# Editing a nanobody against a Campylobacter DUF1353 domain-containing protein

Target sequence: MSLNVTPLCENRYELTRDFEILGITIPKGYKTNGANIPRIFYIFYPPFIPKYLKAIVLHDYLCDLSDQTIPNDKFKSKSEGFKFADLKLKEALRECGAGAFTQNLFYICVRIYHKLKYGGEK

Starting nanobody, numbered sequentially along the chain: ELQLVESGGGLVQAGGSLTVSCAASGFISSIDVMGWSRQAPGKERELVAYIVSDSGTDYEDTVKGRFTISRDNAKNTLYLQMNSLKPEDTAMYYCARVRLEDPDGVYWGQGTQVTVSG

Co-folded model of the target and the binder:
């Protein structure tokens, strides 16, 4: 499924249509914030027309949902919600054609970032 | 301010070996990601190896089996040992440090030139 977006500002986009990846539907009008994938990815991998934009959008969406989620029956903590999002990033990168080197780099970085930021929350 | 200083570059014959080093100011956390990128003439900079001390190492396919990344946390030093060097390995080699606790936490050195003559 094609990703249809319009730029908002540096590294931020708004979906102009619903987008589905890995069985997850991201609704039209969703605005990425870029905060959930550290700026370090843009230094190693140029961000414009990135081969991996679909995976980045999915990850940003799932992180936003996890940040809003209070621990409940589905997740014991925000940290577990972010772990799910980070694992989905890795899976989505593979679907976008990324090799294991790239998949592992992105995953390690976001896991450490989220552990540092939210690792003590329950 | 964090600084990274690369050294050990030079001219080497094809098939030879070379080790480049990167000295970091300040403490290197065990959770920092460090890596080596290279930029050949007329090409984009590419990441060739990275290390996370508790998560291990990984390599780009073109250098896997020939290059070894390692770090000495007591000396705040990152190494890249390059064996079986080829003319296509000729590049400026840059050390990178990623401090994930810092929103702008990517640091680069100025690079060290490696030239492999055929």
């Amino acid at each position: 499924m094609s990703l249809n977006v319009t730029p908002l500002c540096e590294n931020r986009y708004e979906l102009t249509r619903d987008f589905e990846i890995l069985g997850i539907t991201i609704p039209k009008g969703y605005k990425t914030n870029g905060a959930n994938i550290p700026r370090i990815f843009y230094i190693f991998y140029p961000p414009f027309i990135p081969k991996y934009l679909k995976a980045i959008v999915l990850h940003d969406y799932l992180c936003d949902l996890s940040d809003q989620t209070i621990p409940n029956d589905k997740f014991k903590s925000k940290s577990e919600g972010f772990k799910f999002a980070d694992l989905k990033l890795k899976e989505a990168l593979r679907e976008c054609g990324a090799g294991a080197f790239t998949q592992n780099l992105f995953y390690i970085c976001v896991r450490i970032y989220h552990k540092l930021k939210y690792g003590g929350e329950k | 301010e964090l600084q990274l200083v690369e050294s050990g570059g030079g001219l080497v014959q094809a098939g030879g070996s070379l080790t480049v080093s990167c000295a970091a100011s300040g403490f290197i956390s065990s959770i920092d990601v460090m890596g080596w990128s290279r930029q050949a003439p007329g090409k984009e900079r590419e990441l060739v190896a990275y290390i996370v001390s508790d998560s291990g190492t990984d390599y780009e396919d073109t250098v896997k089996g020939r290059f070894t990344i390692s770090r000495d946390n007591a000396k705040n030093t990152l190494y890249l040992q390059m064996n079986s060097l080829k003319p296509e390995d000729t590049a400026m080699y840059y050390c990178a440090r990623v401090r994930l606790e810092d929103p702008d936490g990517v640091y680069w050195g100025q690079g060290t030139q490696v030239t492999v003559s055929g």

All structures here are computed, and every effect on binding is a prediction drawn from them, not a measurement.

## Tyr59Asn + Val106Leu

Tyr59Asn + Val106Leu leaves the modelled interaction about as strong as before. In CDR3, Val106 rests against the target's Ile40 and Ile43, and the longer leucine also reaches Phe44. Meanwhile the binder's Trp108 loses its contact with Ile43, so one hydrophobic contact may simply replace another. CDR2 position 59 only grazes target Phe101 with either side chain. The starting nanobody remains the working design.

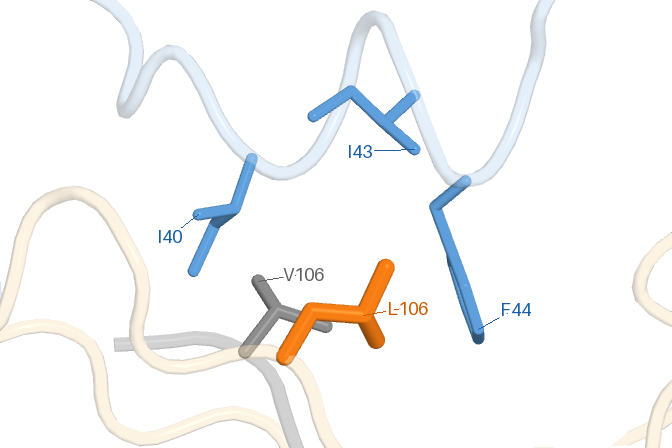
Val106Leu, with the old side chain in gray, the new one in orange and target Ile40, Ile43 and Phe44 in blue. Dashes in these pictures mark polar contacts in a single prediction; only those that persist from model to model count as bonds in the text.

## Ser30Asp + Gly56Asn

With Ser30Asp + Gly56Asn, the modelled interaction gets stronger. The edits add a negative charge to CDR1 and replace a flexible glycine in CDR2 with a polar residue. Neither position touches the target consistently before or after, so the contacts do not explain the gain. Both edits enter the working design.

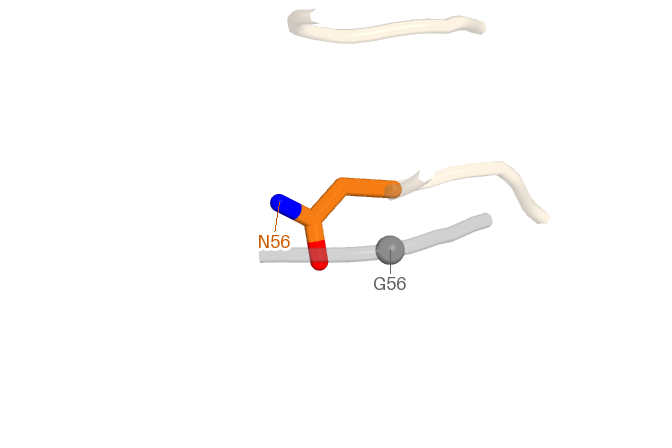
Gly56Asn, with no target residue near enough to be drawn.

## Val52Asn + Glu101Leu

Val52Asn + Glu101Leu weakens the modelled interaction. The mutant cannot be placed reliably on the target, so only the old contacts offer clues. Val52 in CDR2 lies against target Ile108, while Glu101 in CDR3 just brushes target Leu116. A polar amide is plausibly a poor partner for isoleucine, but the two edits are not tested separately. Neither is kept.

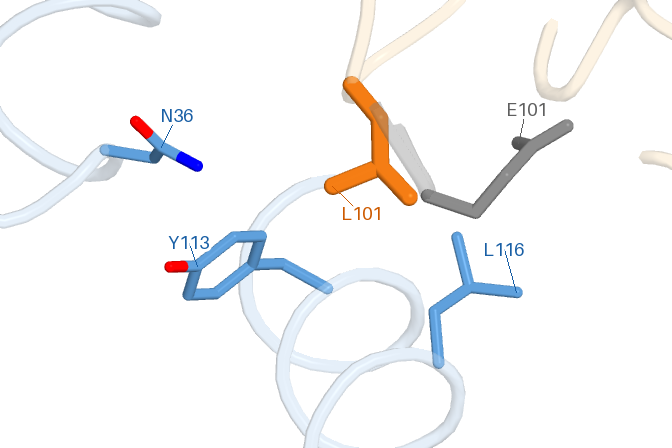
Glu101Leu, shown with target Asn36, Tyr113 and Leu116.

## Tyr50Arg + Asp58Gly

Tyr50Arg + Asp58Gly makes the modelled interaction much weaker, with no dependable binding orientation. In the working design both CDR2 residues lean on target Phe101, and Tyr50 also contacts target Leu105 and hydrogen-bonds to its backbone. The mutant swaps an aromatic ring for a positive charge beside this hydrophobic patch and removes a neighbouring side chain. Either could be costly, and both edits are dropped.

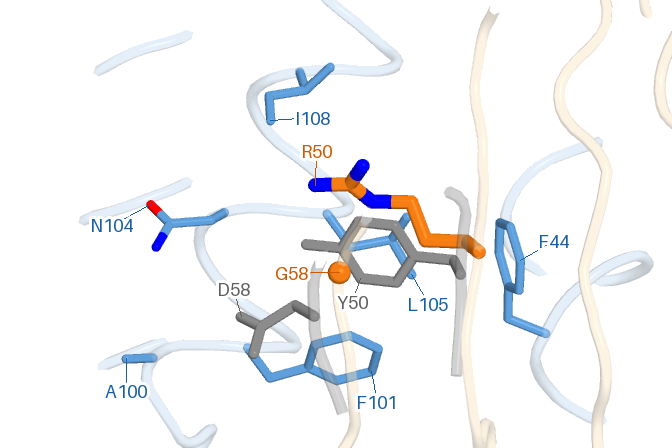
Tyr50Arg + Asp58Gly among target residues including Phe44, Phe101, Leu105 and Ile108.

## Tyr59Thr + Glu101Asp + Asp104Tyr

Together, Tyr59Thr + Glu101Asp + Asp104Tyr strengthen the modelled interaction. Binder positions 59 and 101 stay at the fringe, skimming target Phe101 and Leu116 respectively. In CDR3, Asp104 gives up a salt bridge with target Arg39, and the tyrosine finds no consistent partner. Elsewhere, binder Val33 and Asn56 pick up contacts with target Cys109 and Ile108 respectively.

That added packing may outweigh the lost charge pair, since salt bridges exposed to water often contribute little. No single edit can take the credit, and all three are carried forward.

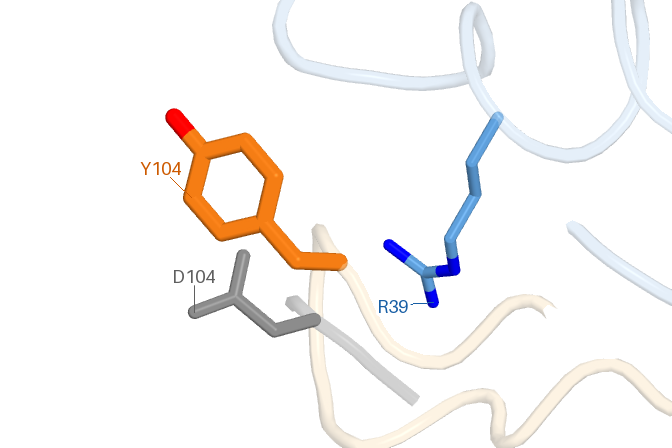
Asp104Tyr and the target's Arg39.

## Ser53Ile + Asn56Leu + Leu100Tyr

The Ser53Ile + Asn56Leu + Leu100Tyr mutant has a weaker modelled interaction. Leu100 in CDR3 sits against target Cys109 and Ile112, whereas the bulkier tyrosine lies on Leu116 instead. In CDR2, Leu56 makes less contact with target Ile108 than the asparagine does, and position 53 has no stable contact in either form.

Binder Pro103 gains a contact with target Tyr113, and binder Tyr104 one with target Asn36, but these apparently do not compensate for the packing lost along the target's helix. The working design is unchanged.

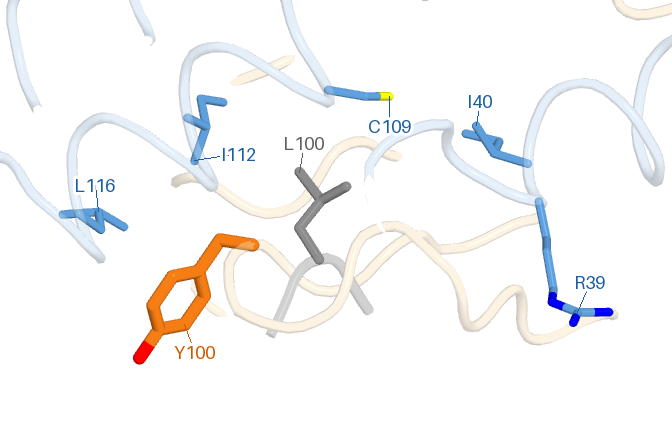
Leu100Tyr with target residues including Cys109, Ile112 and Leu116.

## Ile31Val + Asp58Gln

After Ile31Val + Asp58Gln, the modelled interaction is weaker. Both positions keep their partners: residue 31 in CDR1 still meets target Leu116, and residue 58 still meets target Phe101. What disappears is the contact between binder Asn56 and target Ile108. That loss, or valine's smaller hydrophobic surface, may contribute, though the contacts do not settle it. The edits are set aside.

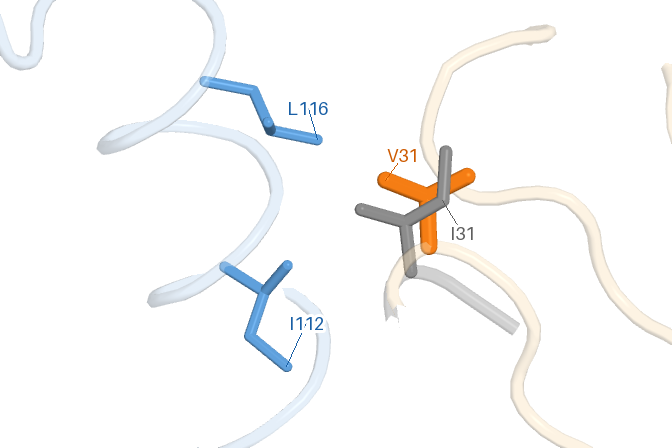
Ile31Val beside target Ile112 and Leu116.

## Val98Asn + Pro103Leu

Val98Asn + Pro103Leu makes the modelled interaction much stronger. Both edits are in CDR3. Val98 lies against target Ile43 and Phe44, whereas Asn98 rests on target Ile40 and hydrogen-bonds to the backbone of Arg39 and Ile40. A polar side chain can suit a largely hydrophobic site when it finds such partners to replace the water it sheds.

Pro103 hardly reaches target Arg39. Leu103 nestles among target Asn36, Ile37, Pro38 and Tyr113, and its backbone hydrogen-bonds to that of Arg39. Replacing proline frees the main chain and supplies an NH group, which may help CDR3 settle along the target's loop.

Binder Val33 and Ala96 also gain contact with target Ile40, and binder Leu100 with target Pro38, while Tyr50 loses its hydrogen bond to target Leu105. The gain belongs to the pair, and both join the working design.

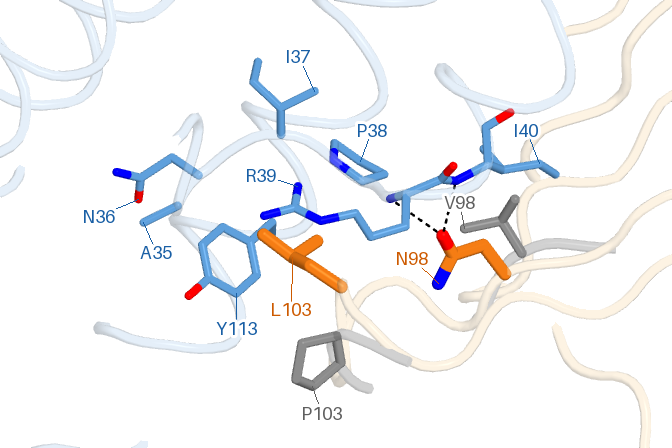
Val98Asn + Pro103Leu with the target's Ala35 to Ile40 stretch and Tyr113.

## Thr59Tyr + Tyr104Glu

Thr59Tyr + Tyr104Glu sharply weakens the modelled interaction. In the working design, Tyr104 now lies along target Arg39 and hydrogen-bonds to it. Glutamate might seem a natural partner for arginine, yet it scarcely makes contact. Position 59 remains marginal to target Phe101, and binder Tyr50 regains its hydrogen bond to target Leu105.

Losing Tyr104 is the likelier cause, which suggests that an opposite charge is no substitute for a well-placed ring here. Neither edit is retained.

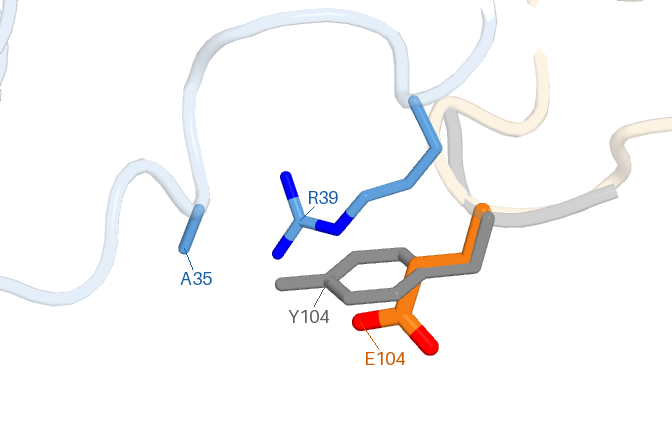
Tyr104Glu near target Ala35 and Arg39.

## Ile31Tyr + Leu103Tyr

With Ile31Tyr + Leu103Tyr, the modelled interaction becomes far weaker. Binder position 31 keeps its contact with target Leu116. Tyr103, however, loses the leucine's packing and backbone hydrogen bond, and only skims target Ala35, Arg39 and Tyr113.

The disturbance spreads: binder Asn98 loses its bond to target Arg39, and binder Ala96 and Leu47 part from target Ile40 and Tyr45 respectively, although Tyr50 recovers its bond to target Leu105. The long, flat ring probably fits poorly where the branched leucine sits. The mutant is discarded.

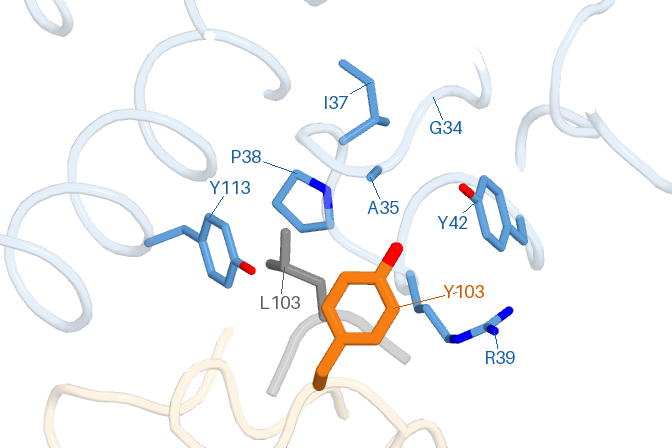
Leu103Tyr among target residues including Ala35, Ile37, Pro38, Arg39 and Tyr113.

## Asp58Leu + Leu103Glu

Asp58Leu + Leu103Glu gives a much weaker modelled interaction and no trustworthy model of the complex. The edits replace the aspartate next to target Phe101 and put a charge where Leu103 meets target Ile37, Pro38 and Tyr113. Burying a carboxylate among those side chains would probably be costly, though the edit at 58 may share the blame. Both are left out.

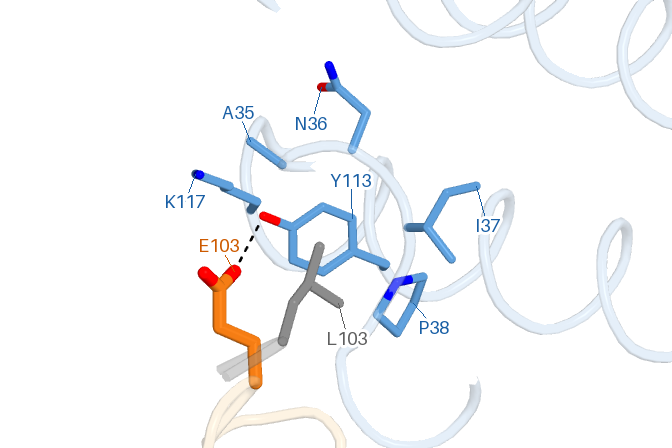
Leu103Glu with target Ala35 to Pro38, Tyr113 and Lys117.

## Tyr50Arg

On its own, Tyr50Arg greatly weakens the modelled interaction, and the binder's placement becomes uncertain. In the working design, Tyr50 presses against target Phe101 and Leu105 and hydrogen-bonds to the backbone of Phe101. Arginine can donate hydrogen bonds too, but its flexible, charged side chain is presumably a poor match for this nonpolar surface. This edit is damaging even with binder Asp58 intact, and the tyrosine stays.

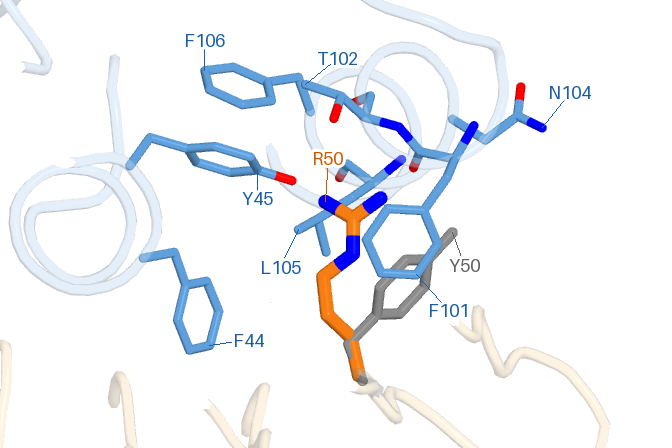
Tyr50Arg laid onto the working design's pose, with target residues including Phe44, Tyr45, Phe101 and Leu105.

## Leu100Gly + Tyr104Phe

Leu100Gly + Tyr104Phe leaves the modelled interaction far weaker. Leu100 spans target Pro38, Cys109 and Ile112, while glycine, with no side chain, makes only glancing contact with Ile112, Tyr113 and Leu116. Binder Phe104 still lies on target Arg39 but, lacking the hydroxyl, loses the hydrogen bond.

Binder Val33, Leu47 and Val52 also lose contacts with target Ile40, Tyr45 and Ile108 respectively, although binder Ser37 and Tyr50 gain ones with target Phe44 and Ile108. A gap at 100 and the missing bond at 104 could both matter. Neither edit is adopted.

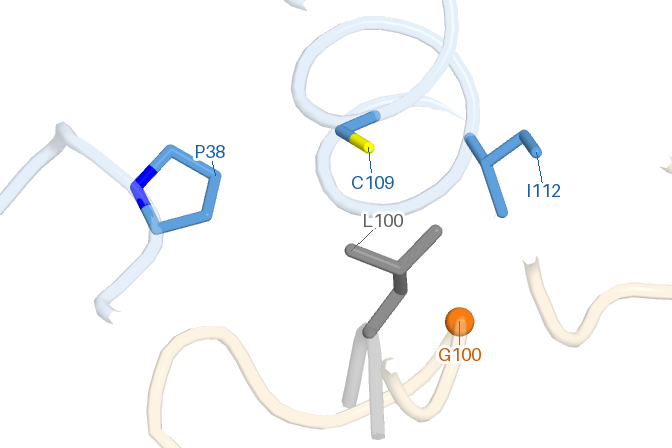
Leu100Gly next to target Pro38, Cys109 and Ile112.

## Asp58Asn + Asn98Thr + Leu103Pro

For Asp58Asn + Asn98Thr + Leu103Pro, the modelled interaction is much weaker, and no convincing bound arrangement emerges. Restoring proline removes the leucine that fits against the target's Asn36 to Pro38 loop. Threonine is polar but shorter than asparagine, and may not reach the backbone of target Arg39 and Ile40. The effect of removing the charge at 58, beside target Phe101, cannot be separated from these. The working design stays as it is.

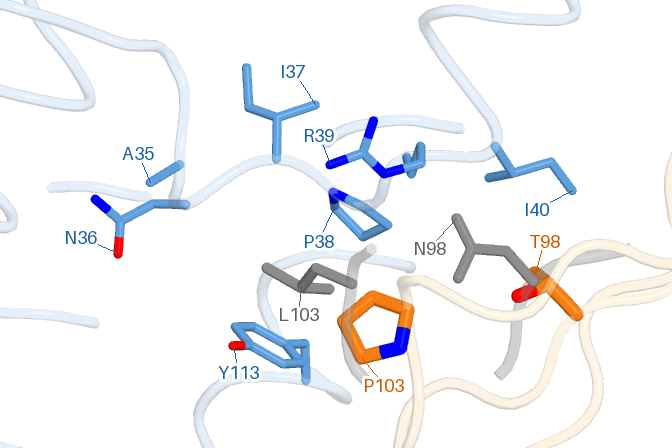
Asn98Thr + Leu103Pro alongside target Ala35 to Ile40 and Tyr113.

## Tyr50Pro + Asn98Tyr

Tyr50Pro + Asn98Tyr weakens the modelled interaction by a wide margin, leaving the new contacts unknown. Proline lacks the aromatic ring and hydroxyl that Tyr50 presents to target Phe101 and Leu105, and it may distort the binder's strand. Tyrosine at 98 is probably too large for the spot where asparagine meets the backbone of target Arg39 and Ile40. Both edits are rejected.

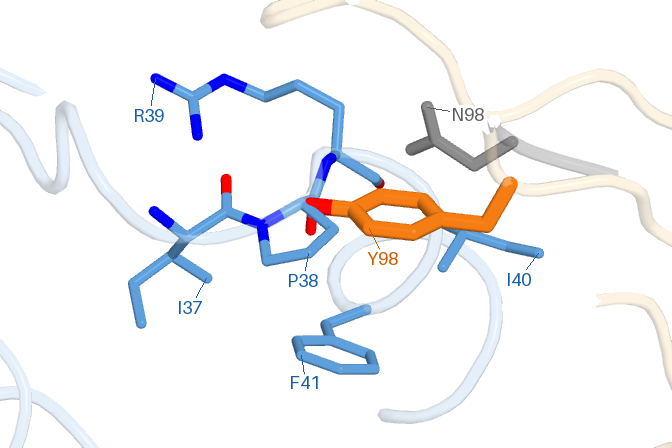
Asn98Tyr laid onto the working design's pose, with target Ile37 to Phe41.

## Asn56Ile

Asn56Ile alone makes the modelled interaction stronger. This CDR2 position touches target Ile108 before and after, but now offers it a hydrocarbon surface in place of an amide, which is the likely benefit. Binder Val52 gains contact with target Cys109, and binder Asn98 takes over from Leu100 against target Pro38.

Shape may matter as well, since leucine at 56 hardly reaches Ile108 in the earlier triple mutant. Ile56 becomes part of the working design.

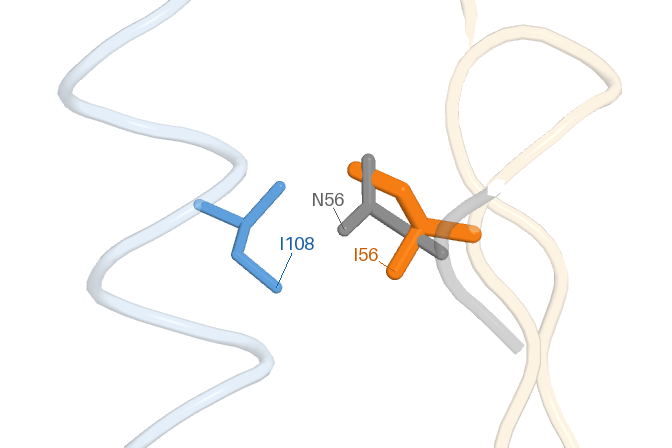
Asn56Ile beside target Ile108.

## Met34Tyr + Tyr50His + Ser53Met

Met34Tyr + Tyr50His + Ser53Met produces a far weaker modelled interaction, with no reliable placement on the target. Met34 in CDR1 and Ser53 in CDR2 only brush target Phe44 and Ile112 respectively, whereas Tyr50 is closely engaged with target Phe101 and Leu105. The smaller, more polar histidine may cover that patch poorly. Position 34 usually points into a nanobody's core, so tyrosine there could also strain the fold. None of the three is kept.

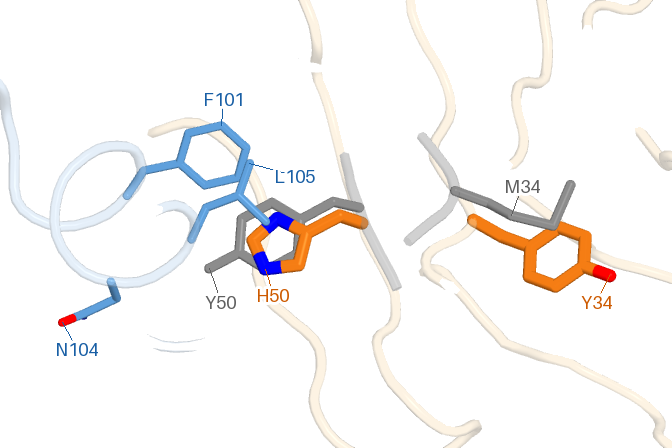
Met34Tyr + Tyr50His with target Phe101, Asn104 and Leu105.

## The resulting design

The best design overall is the working design after Asn56Ile, whose modelled interaction is much stronger than the starting nanobody's and whose interface is predicted with confidence. Relative to the start, it carries Ser30Asp + Gly56Ile + Tyr59Thr + Val98Asn + Glu101Asp + Pro103Leu + Asp104Tyr.

Its sequence: ELQLVESGGGLVQAGGSLTVSCAASGFISDIDVMGWSRQAPGKERELVAYIVSDSITDTEDTVKGRFTISRDNAKNTLYLQMNSLKPEDTAMYYCARNRLDDLYGVYWGQGTQVTVSG

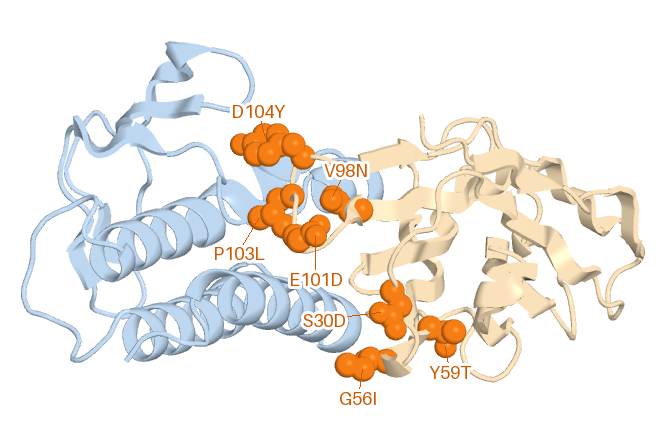
The whole complex, with the target in pale blue, the binder in pale orange and the side chains that differ from the start as orange spheres.

## What this target wants from a binder

The predictions favor a binder that covers the target's hydrophobic helical surface and hydrogen-bonds to the backbone at Arg39 and Ile40. In CDR2, that means tyrosine at 50 against target Phe101 and Leu105, with branched hydrophobic residues, Val52 and Ile56, on target Ile108. Binder Ile31 and Val33 extend the cover to target Leu116 and Cys109, while framework Leu47 and Trp108 meet the target's Ile43 to Tyr45 stretch.

In CDR3, they favor a compact amide at 98 for the backbone bonds, leucine at 100 on target Cys109 and Ile112, leucine at 103 between the target's loop and Tyr113, and tyrosine at 104 along target Arg39. Most of these preferences are inferred from combined edits, and only Tyr50Arg and Asn56Ile are tested alone.

The predictions argue against replacing binder Tyr50, putting glutamate at 103 or 104, restoring proline at 103, introducing tyrosine at 98, 100 or 103, or trimming 100 to glycine. Binder Asp58 is also worth keeping, since every mutant that changes it has a weaker modelled interaction, though always alongside another edit.